# An antibody Fv against a Ferrovibrio redox disulfide domain protein

We started with an antibody Fv that sat on a largely helical surface of its target, the hybrid cluster protein-associated redox disulfide domain protein of Ferrovibrio sp. All structures here were computed, and every change in binding was a prediction rather than a measurement.

Target sequence, possibly a single domain: MTIGLDDIVDDVLRRQPATFRTFLDYKMRCIGCPIARFHTIGEACRAHHVEPTAFLAALRAVEADQASD

Starting design: VH: QVQLQQSGAELVKPGASVKLSCKASGYTSTYMVIQWVKQRPGQGLEWIGEIDEDYGKINYNQKFKGKATLTVDTSSSTAYMQLSSLTSEDSAVYYCANQRAKFDYWGQGTTLTVSS VL: DVVMTQTPLSLPVSLGDQASISCRSSQSLLYYDVVTILHWYLQKPGQSPKLLIYKASNRASGVPDRFSGSGSGTDFTLKISRVEAEDLGVYFCSQALQYPLTFGGGTKLEIK

Predicted complex (target, then binder):
Amino acid sequence: MTIGLDDIVDDVLRRQPATFRTFLDYKMRCIGCPIARFHTIGEACRAHHVEPTAFLAALRAVEADQASD
Amino acid sequence: QVQLQQSGAELVKPGASVKLSCKASGYTSTYMVIQWVKQRPGQGLEWIGEIDEDYGKINYNQKFKGKATLTVDTSSSTAYMQLSSLTSEDSAVYYCANQRAKFDYWGQGTTLTVSS
Amino acid sequence: DVVMTQTPLSLPVSLGDQASISCRSSQSLLYYDVVTILHWYLQKPGQSPKLLIYKASNRASGVPDRFSGSGSGTDFTLKISRVEAEDLGVYFCSQALQYPLTFGGGTKLEIK
Repeated sequence: MTIGLDDIVDDVLRRQPATFRTFLDYKMRCIGCPIARFHTIGEACRAHHVEPTAFLAALRAVEADQASD
Repeated sequence: QVQLQQSGAELVKPGASVKLSCKASGYTSTYMVIQWVKQRPGQGLEWIGEIDEDYGKINYNQKFKGKATLTVDTSSSTAYMQLSSLTSEDSAVYYCANQRAKFDYWGQGTTLTVSS
Repeated sequence: DVVMTQTPLSLPVSLGDQASISCRSSQSLLYYDVVTILHWYLQKPGQSPKLLIYKASNRASGVPDRFSGSGSGTDFTLKISRVEAEDLGVYFCSQALQYPLTFGGGTKLEIK
């Protein structure tokens, strides 16, 4: 279940709540709005001018850290 | 397939309260935001509010604060909407719905008639 | 609140005609320069609304390609290239960019 660019932002946050901090660190302000249910990780990266490879790596690192518990 | 099953039609007197339900069936392990929508004949659709099944967060349309109260029972996958101090203006069909990007699920609607 | 204005209120057509429905929002529905949070629904007689078009131009699953959505910013159009009997009902646009979510007043597509 690897996080990808086509995943919906809200689904990622709910599946892995620890990723919330990663979205904040990258200044992704889409979390508190209805938009989170309608756009993808890729769309969010484009909207906020975030390089998607680095962002995905950061999200996946959080997910991997949680699974090792 | 996910389905939203709403409670049956209600005939109530002015001043009463009613509690409408919306049960998700065919549900996967994913969580849902349940939206509530009012439709009066010839009046179109009005968004009442939504309740987050997972986090419990509620967003109301300001127009319906004090009229509608949204709750959820996560153990039964059932969302509820209580309407208070009923008047004839509350007579309508009420829908529950969930939409996330391309995914779209609506209940069948519950008709509420407020009559003396 | 974002006001959604649909025209026409009623659209009588013959089967096989092209139909065009307009929706205007009181403020831009474009999220940054990337995605437009405008949706179209069809409510057939006696049924719940169902999603037709999401994010201005994307057809929902099972929606025939005779339906197309276009527009950006504040002006949006839904087109049906050849109206069929199953297309009759009321069409609504909606925005989900910000709370409260709001709907247009509806356009009734009917046989003249």

HC and LC mark the antibody's heavy and light chains, each numbered sequentially; residues without either label are the target's.

The heavy chain met two arginines with acids, HC E50 pairing with R37 and HC D52 with R14. Its third loop, CDR-H3, lay against I8 and F38. The light chain covered P34, I35, F38 and the helix running from E43 to H48. This design was our first template, the best so far, against which a candidate was judged.

## HC Y31→Q / LC Y99→R

Two tyrosines changed: HC Y31, which rested on R14, and LC Y99, which rested on P34. Computed binding went down, so the template stayed. The candidate could not be placed reliably, leaving no contacts to explain the result.

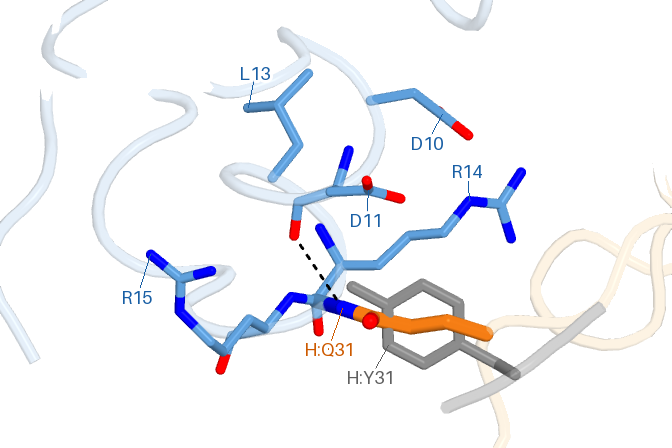
HC Y31→Q near D11, R14 and R15, with the old side chain gray, the new one orange and target residues blue. Each close-up shows one of several predicted models, with close polar atoms joined by dashes; a bond that most other predictions lack is treated as absent in the text.

## LC Y32→N / LC K55→V

LC Y32 lay against A47 and H48, while LC K55 made a salt bridge with E43 and a hydrogen bond to the F38 backbone. The pair was predicted to be neutral and was not kept. LC N32 only grazed R29, and LC V55 only grazed F38. The lost contacts did not explain why so little changed.

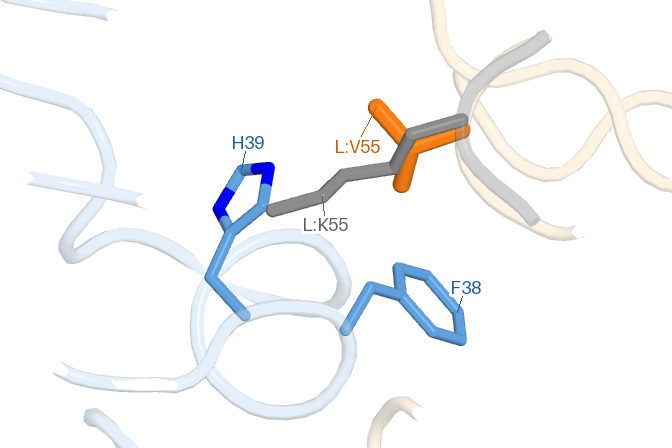
LC K55→V near F38 and H39, with the old binder laid onto the new pose.

## HC Y55→F / LC Y32→E

HC Y55 leaned on R14, and LC Y32 on A47 and H48. The modelled interface improved, and this became the template. HC F55 kept R14 and reached F20, while LC E32 kept A47 and formed a salt bridge with R29. Dropping a hydroxyl plausibly suited a greasy neighbour, and the acid found an opposite charge; either could have driven the gain.

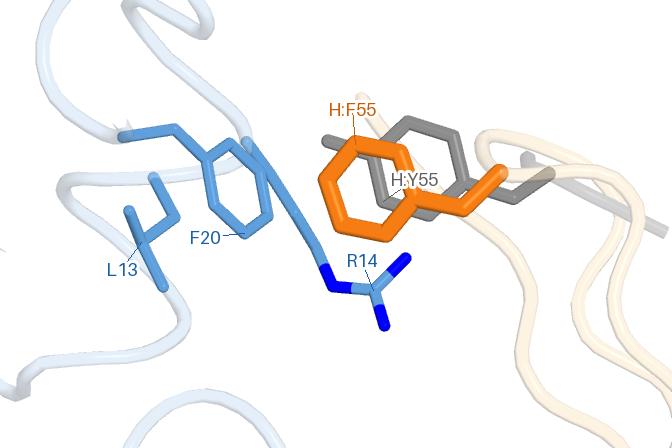
HC Y55→F beside L13, R14 and F20.

## LC Y31→F / LC Y99→Q

LC Y31 nestled among C30, I35, H39, A47 and H48, hydrogen bonding to the last; LC Y99 covered P34. Computed binding held level, and we kept the template. LC F31 retained C30, I35 and H39, but LC Q99 hardly reached P34. A new hydrogen bond from LC E32 to H39 and extra CDR-H3 packing may have offset the losses.

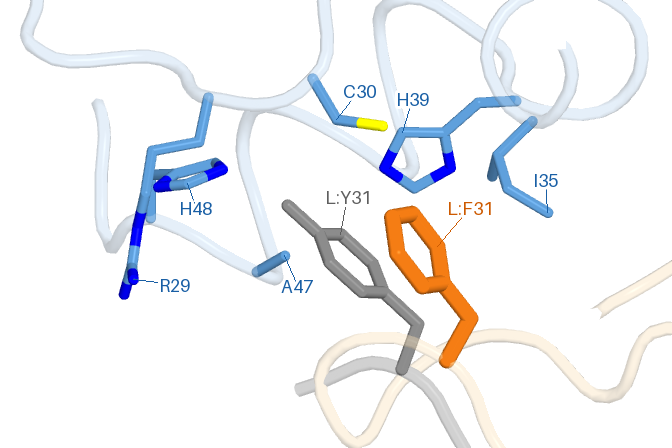
LC Y31→F among C30, I35, H39, A47 and H48.

## HC D54→E / LC Y31→M

Here we lengthened HC D54, a salt-bridge partner of R14, and replaced LC Y31 in its niche between I35 and H48. The modelled interface deteriorated, and both mutations were dropped. HC E54 kept the bridge, but LC M31 touched only I35 and H39, and HC F55 lost F20. A flexible methionine probably filled the niche less well than a ring.

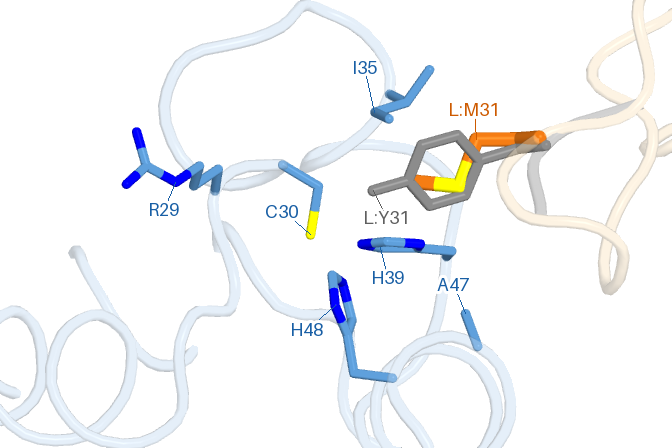
LC Y31→M among C30, I35, H39, A47 and H48.

## LC V34→Y / LC A96→D

LC V34 sat against E43, R46 and A47, and LC A96 had begun against F38. This combination was predicted to be deleterious and was discarded. No trustworthy pose emerged, so crowding by the tyrosine, or a charge beside F38, remained guesses.

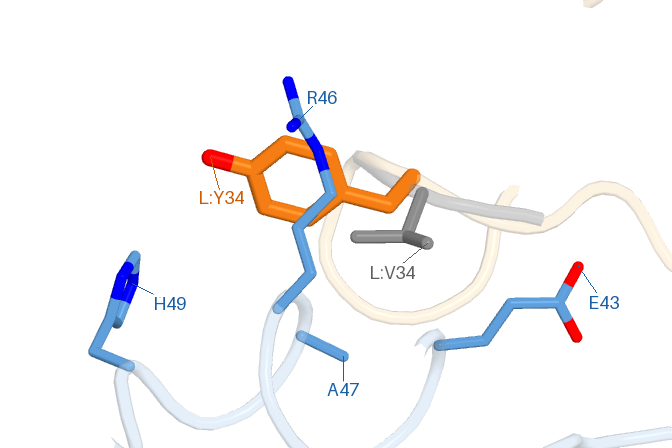
LC V34→Y near E43, R46, A47 and H49.

## HC D52→E / LC Y31→F

HC D52 paired with R14, and LC Y31 offered its hydroxyl to H48. Down went computed binding, leaving the template in place. HC E52 still bridged to R14, and LC F31 kept most of its packing but lost H48. Because that phenylalanine had appeared in a neutral pair, suspicion fell on the longer acid, though its contacts showed no defect.

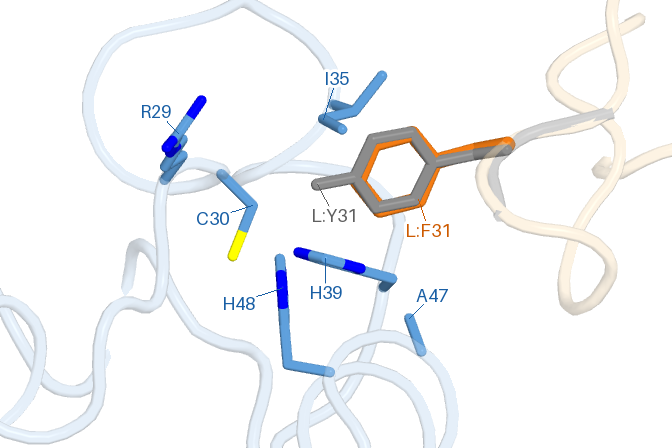
LC Y31→F near I35, H39, A47 and H48.

## HC Q99→Y / LC Y99→G

HC Q99 touched F38, and LC Y99 touched P34. The modelled interface deteriorated, so neither mutation carried forward. HC Y99 still met F38, but LC G99 made no lasting contact, and packing on F20, C30 and A47 thinned elsewhere. Uncovering P34 may have contributed.

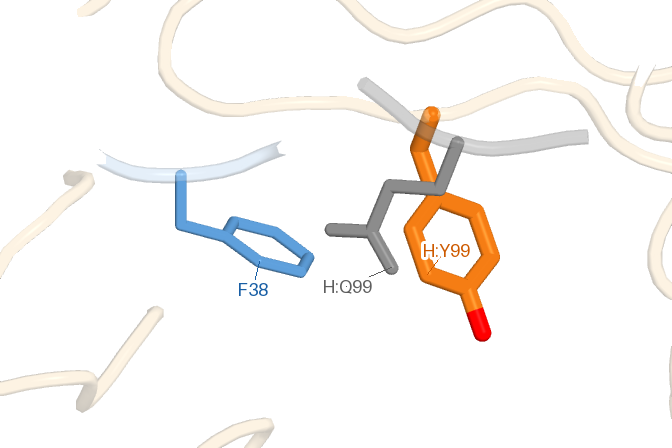
HC Q99→Y beside F38.

## LC Y31→K / LC I37→D

Charges replaced LC Y31 and LC I37, both of which lay against I35. The prediction was a deleterious change, and the template stood. LC K31 only brushed I35, while LC D37 stayed on it and hydrogen bonded to H39. That bond probably could not repay the lost ring and the cost of bringing charges to a nonpolar patch.

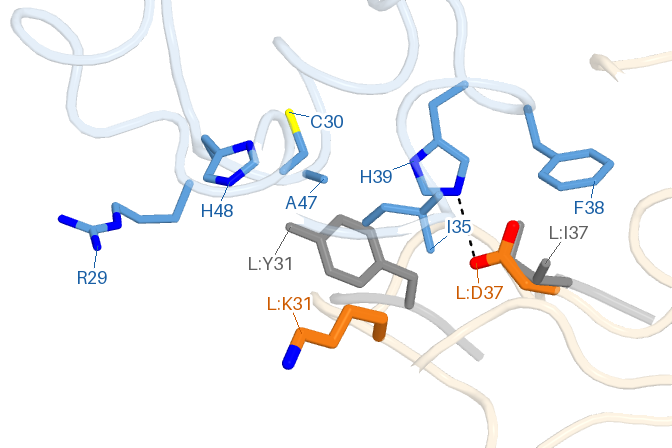
LC Y31→K / LC I37→D around I35, F38, H39 and H48.

## HC F55→L / HC Q99→E

HC F55 spanned R14 and F20, and HC Q99 adjoined F38. With these mutations computed binding went down, and we set them aside. HC L55 lost steady contact, perhaps lacking the ring's reach. HC E99 remained on F38, a neighbour offering nothing to balance its charge.

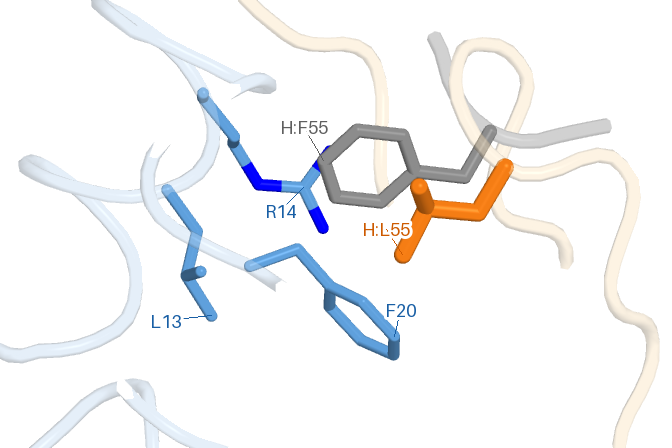
HC F55→L near L13, R14 and F20.

## HC A101→V / LC Y31→L

HC A101 touched I8 and made a backbone-to-backbone hydrogen bond with R37; LC Y31 filled its niche by H48. The candidate was predicted to be deleterious and was passed over. HC V101 met I8 and F38 without that bond, and LC L31 kept only I35 and H39. Branching may have disturbed the close backbone approach, though the missing ring was equally suspect.

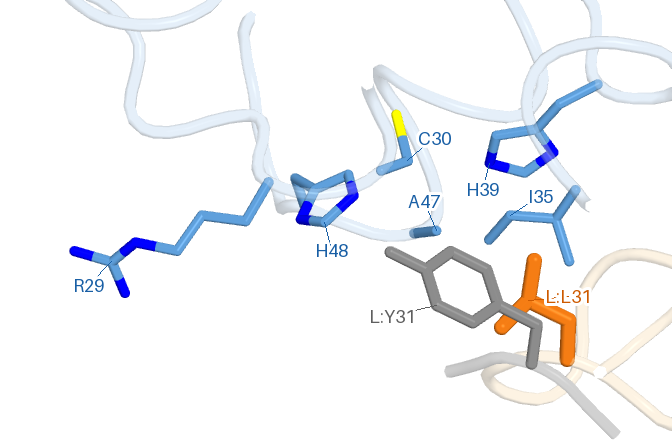
LC Y31→L among C30, I35, H39, A47 and H48.

## HC Q99→G / LC Y99→L

We changed HC Q99, on F38, together with LC Y99, on P34. Computed binding went down sharply, and the template was retained. The pose was too uncertain to read. Glycine may have loosened CDR-H3, but its effect could not be separated from the leucine's.

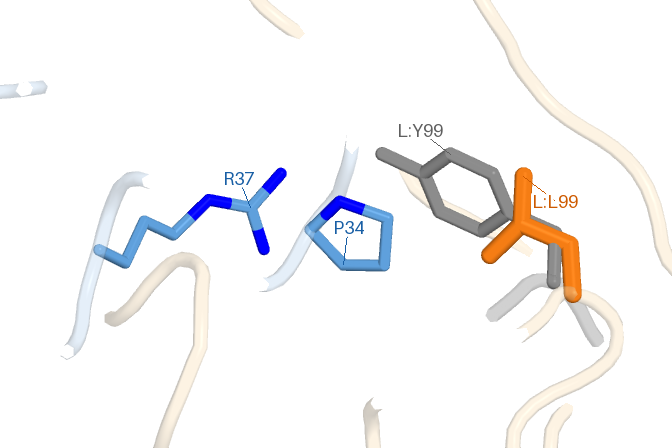
LC Y99→L near P34 and R37, with the variant laid onto the earlier design's pose.

## HC Q99→M / HC R100→K

HC Q99 rested on F38, while HC R100 by now only skimmed D11, R37 and F38. The pair was predicted to be beneficial and became the template. Both new side chains merely grazed R37 and F38. However, HC A101 and LC Y54 gained contact with F38, and HC K102 with I8, suggesting that the loop had settled more snugly.

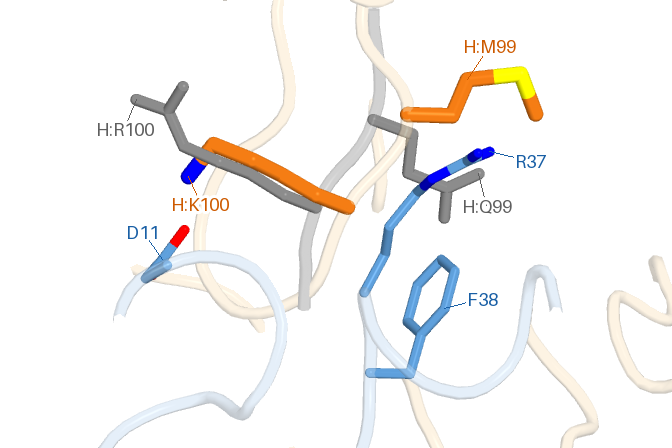
HC R100→K / HC Q99→M near D11, R37 and F38.

## LC Y31→W / LC H39→F

LC Y31 touched I35, H39 and A47 and hydrogen bonded to H48; the antibody's own LC H39 touched F38. The modelled interface deteriorated, and the template remained. LC W31 added C30 but lost H48, and LC F39 stayed on F38. Despite some new contacts, LC Y54 and LC K55 lost their packing and hydrogen bond, respectively, to F38. The bulkier rings may have shifted the light chain.

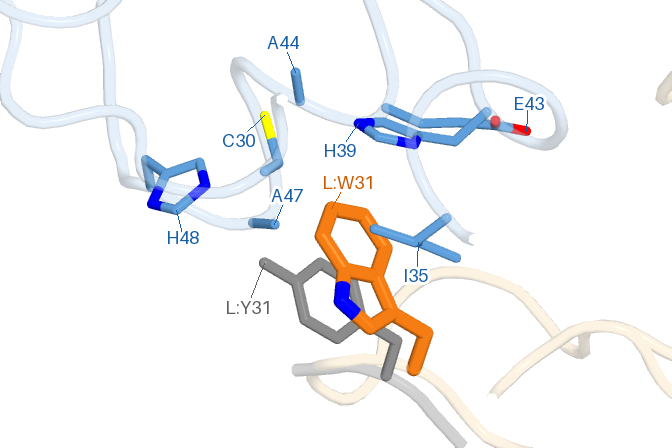
LC Y31→W among C30, I35, H39, A47 and H48.

## HC Y31→R / HC D54→L

HC Y31 no longer held any steady contact, whereas HC D54 formed a salt bridge with R14. Computed binding went up, and both mutations entered the template. HC R31 made hydrogen bonds with R14, including to its backbone, and lay against P17. HC L54 covered R14 and P17. With HC D52 still meeting the charge, nonpolar cover was plausibly worth more than another acid, though neither mutation was tested alone.

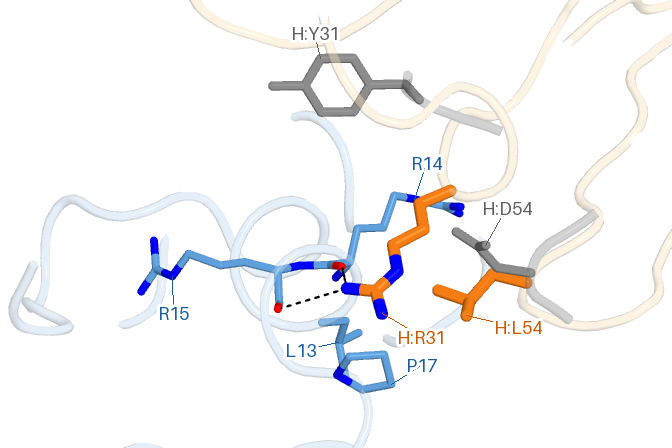
HC Y31→R / HC D54→L near R14, R15 and P17, with the old binder laid onto the new pose.

## The resulting design

That candidate was the best overall, with a confidently modelled interface and computed binding far above the start. It carried HC Y31→R / HC D54→L / HC Y55→F / HC Q99→M / HC R100→K / LC Y32→E.

Final design: VH: QVQLQQSGAELVKPGASVKLSCKASGYTSTRMVIQWVKQRPGQGLEWIGEIDELFGKINYNQKFKGKATLTVDTSSSTAYMQLSSLTSEDSAVYYCANMKAKFDYWGQGTTLTVSS VL: DVVMTQTPLSLPVSLGDQASISCRSSQSLLYEDVVTILHWYLQKPGQSPKLLIYKASNRASGVPDRFSGSGSGTDFTLKISRVEAEDLGVYFCSQALQYPLTFGGGTKLEIK

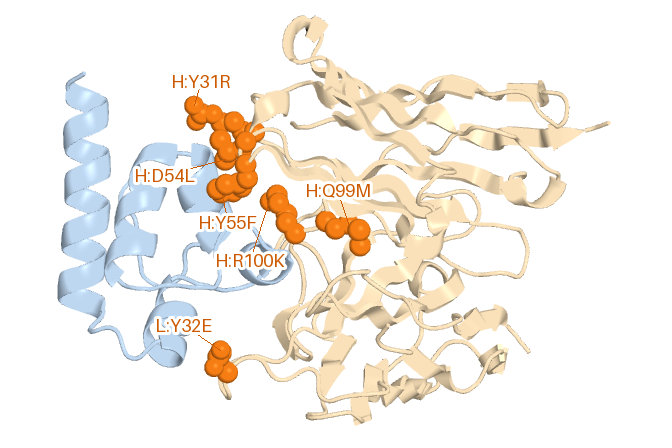
The whole final complex, with the target pale blue, the binder pale orange and side chains that differ from the start as orange spheres.

## What this target wants from a binder

Mutations came in pairs, so preferences at single positions were inferences. The predictions favored acids at HC E50 and HC D52, facing R37 and R14. Nearby they favored nonpolar cover, from HC L54 over R14 and P17 and the ring of HC F55 over F20 and G32, with HC R31 reaching the R14 backbone.

At the centre, they favored a small HC A101 against I8 and F38, with HC M99 and HC K100 alongside, while LC H39, LC Y54 and LC K55 surrounded F38.

Along the light chain, they favored nonpolar LC V34 by A47, LC I37 on I35 and the ring of LC Y99 on P34; an acid suited the edge at LC E32. No candidate replacing LC Y31 surpassed its template, although this tyrosine's hydrogen bond to H48 was absent from the final model.

The predictions argued against charges beside I35, non-aromatic replacements for LC Y31 or HC F55, longer acids at R14, and glycine in place of HC Q99 or LC Y99.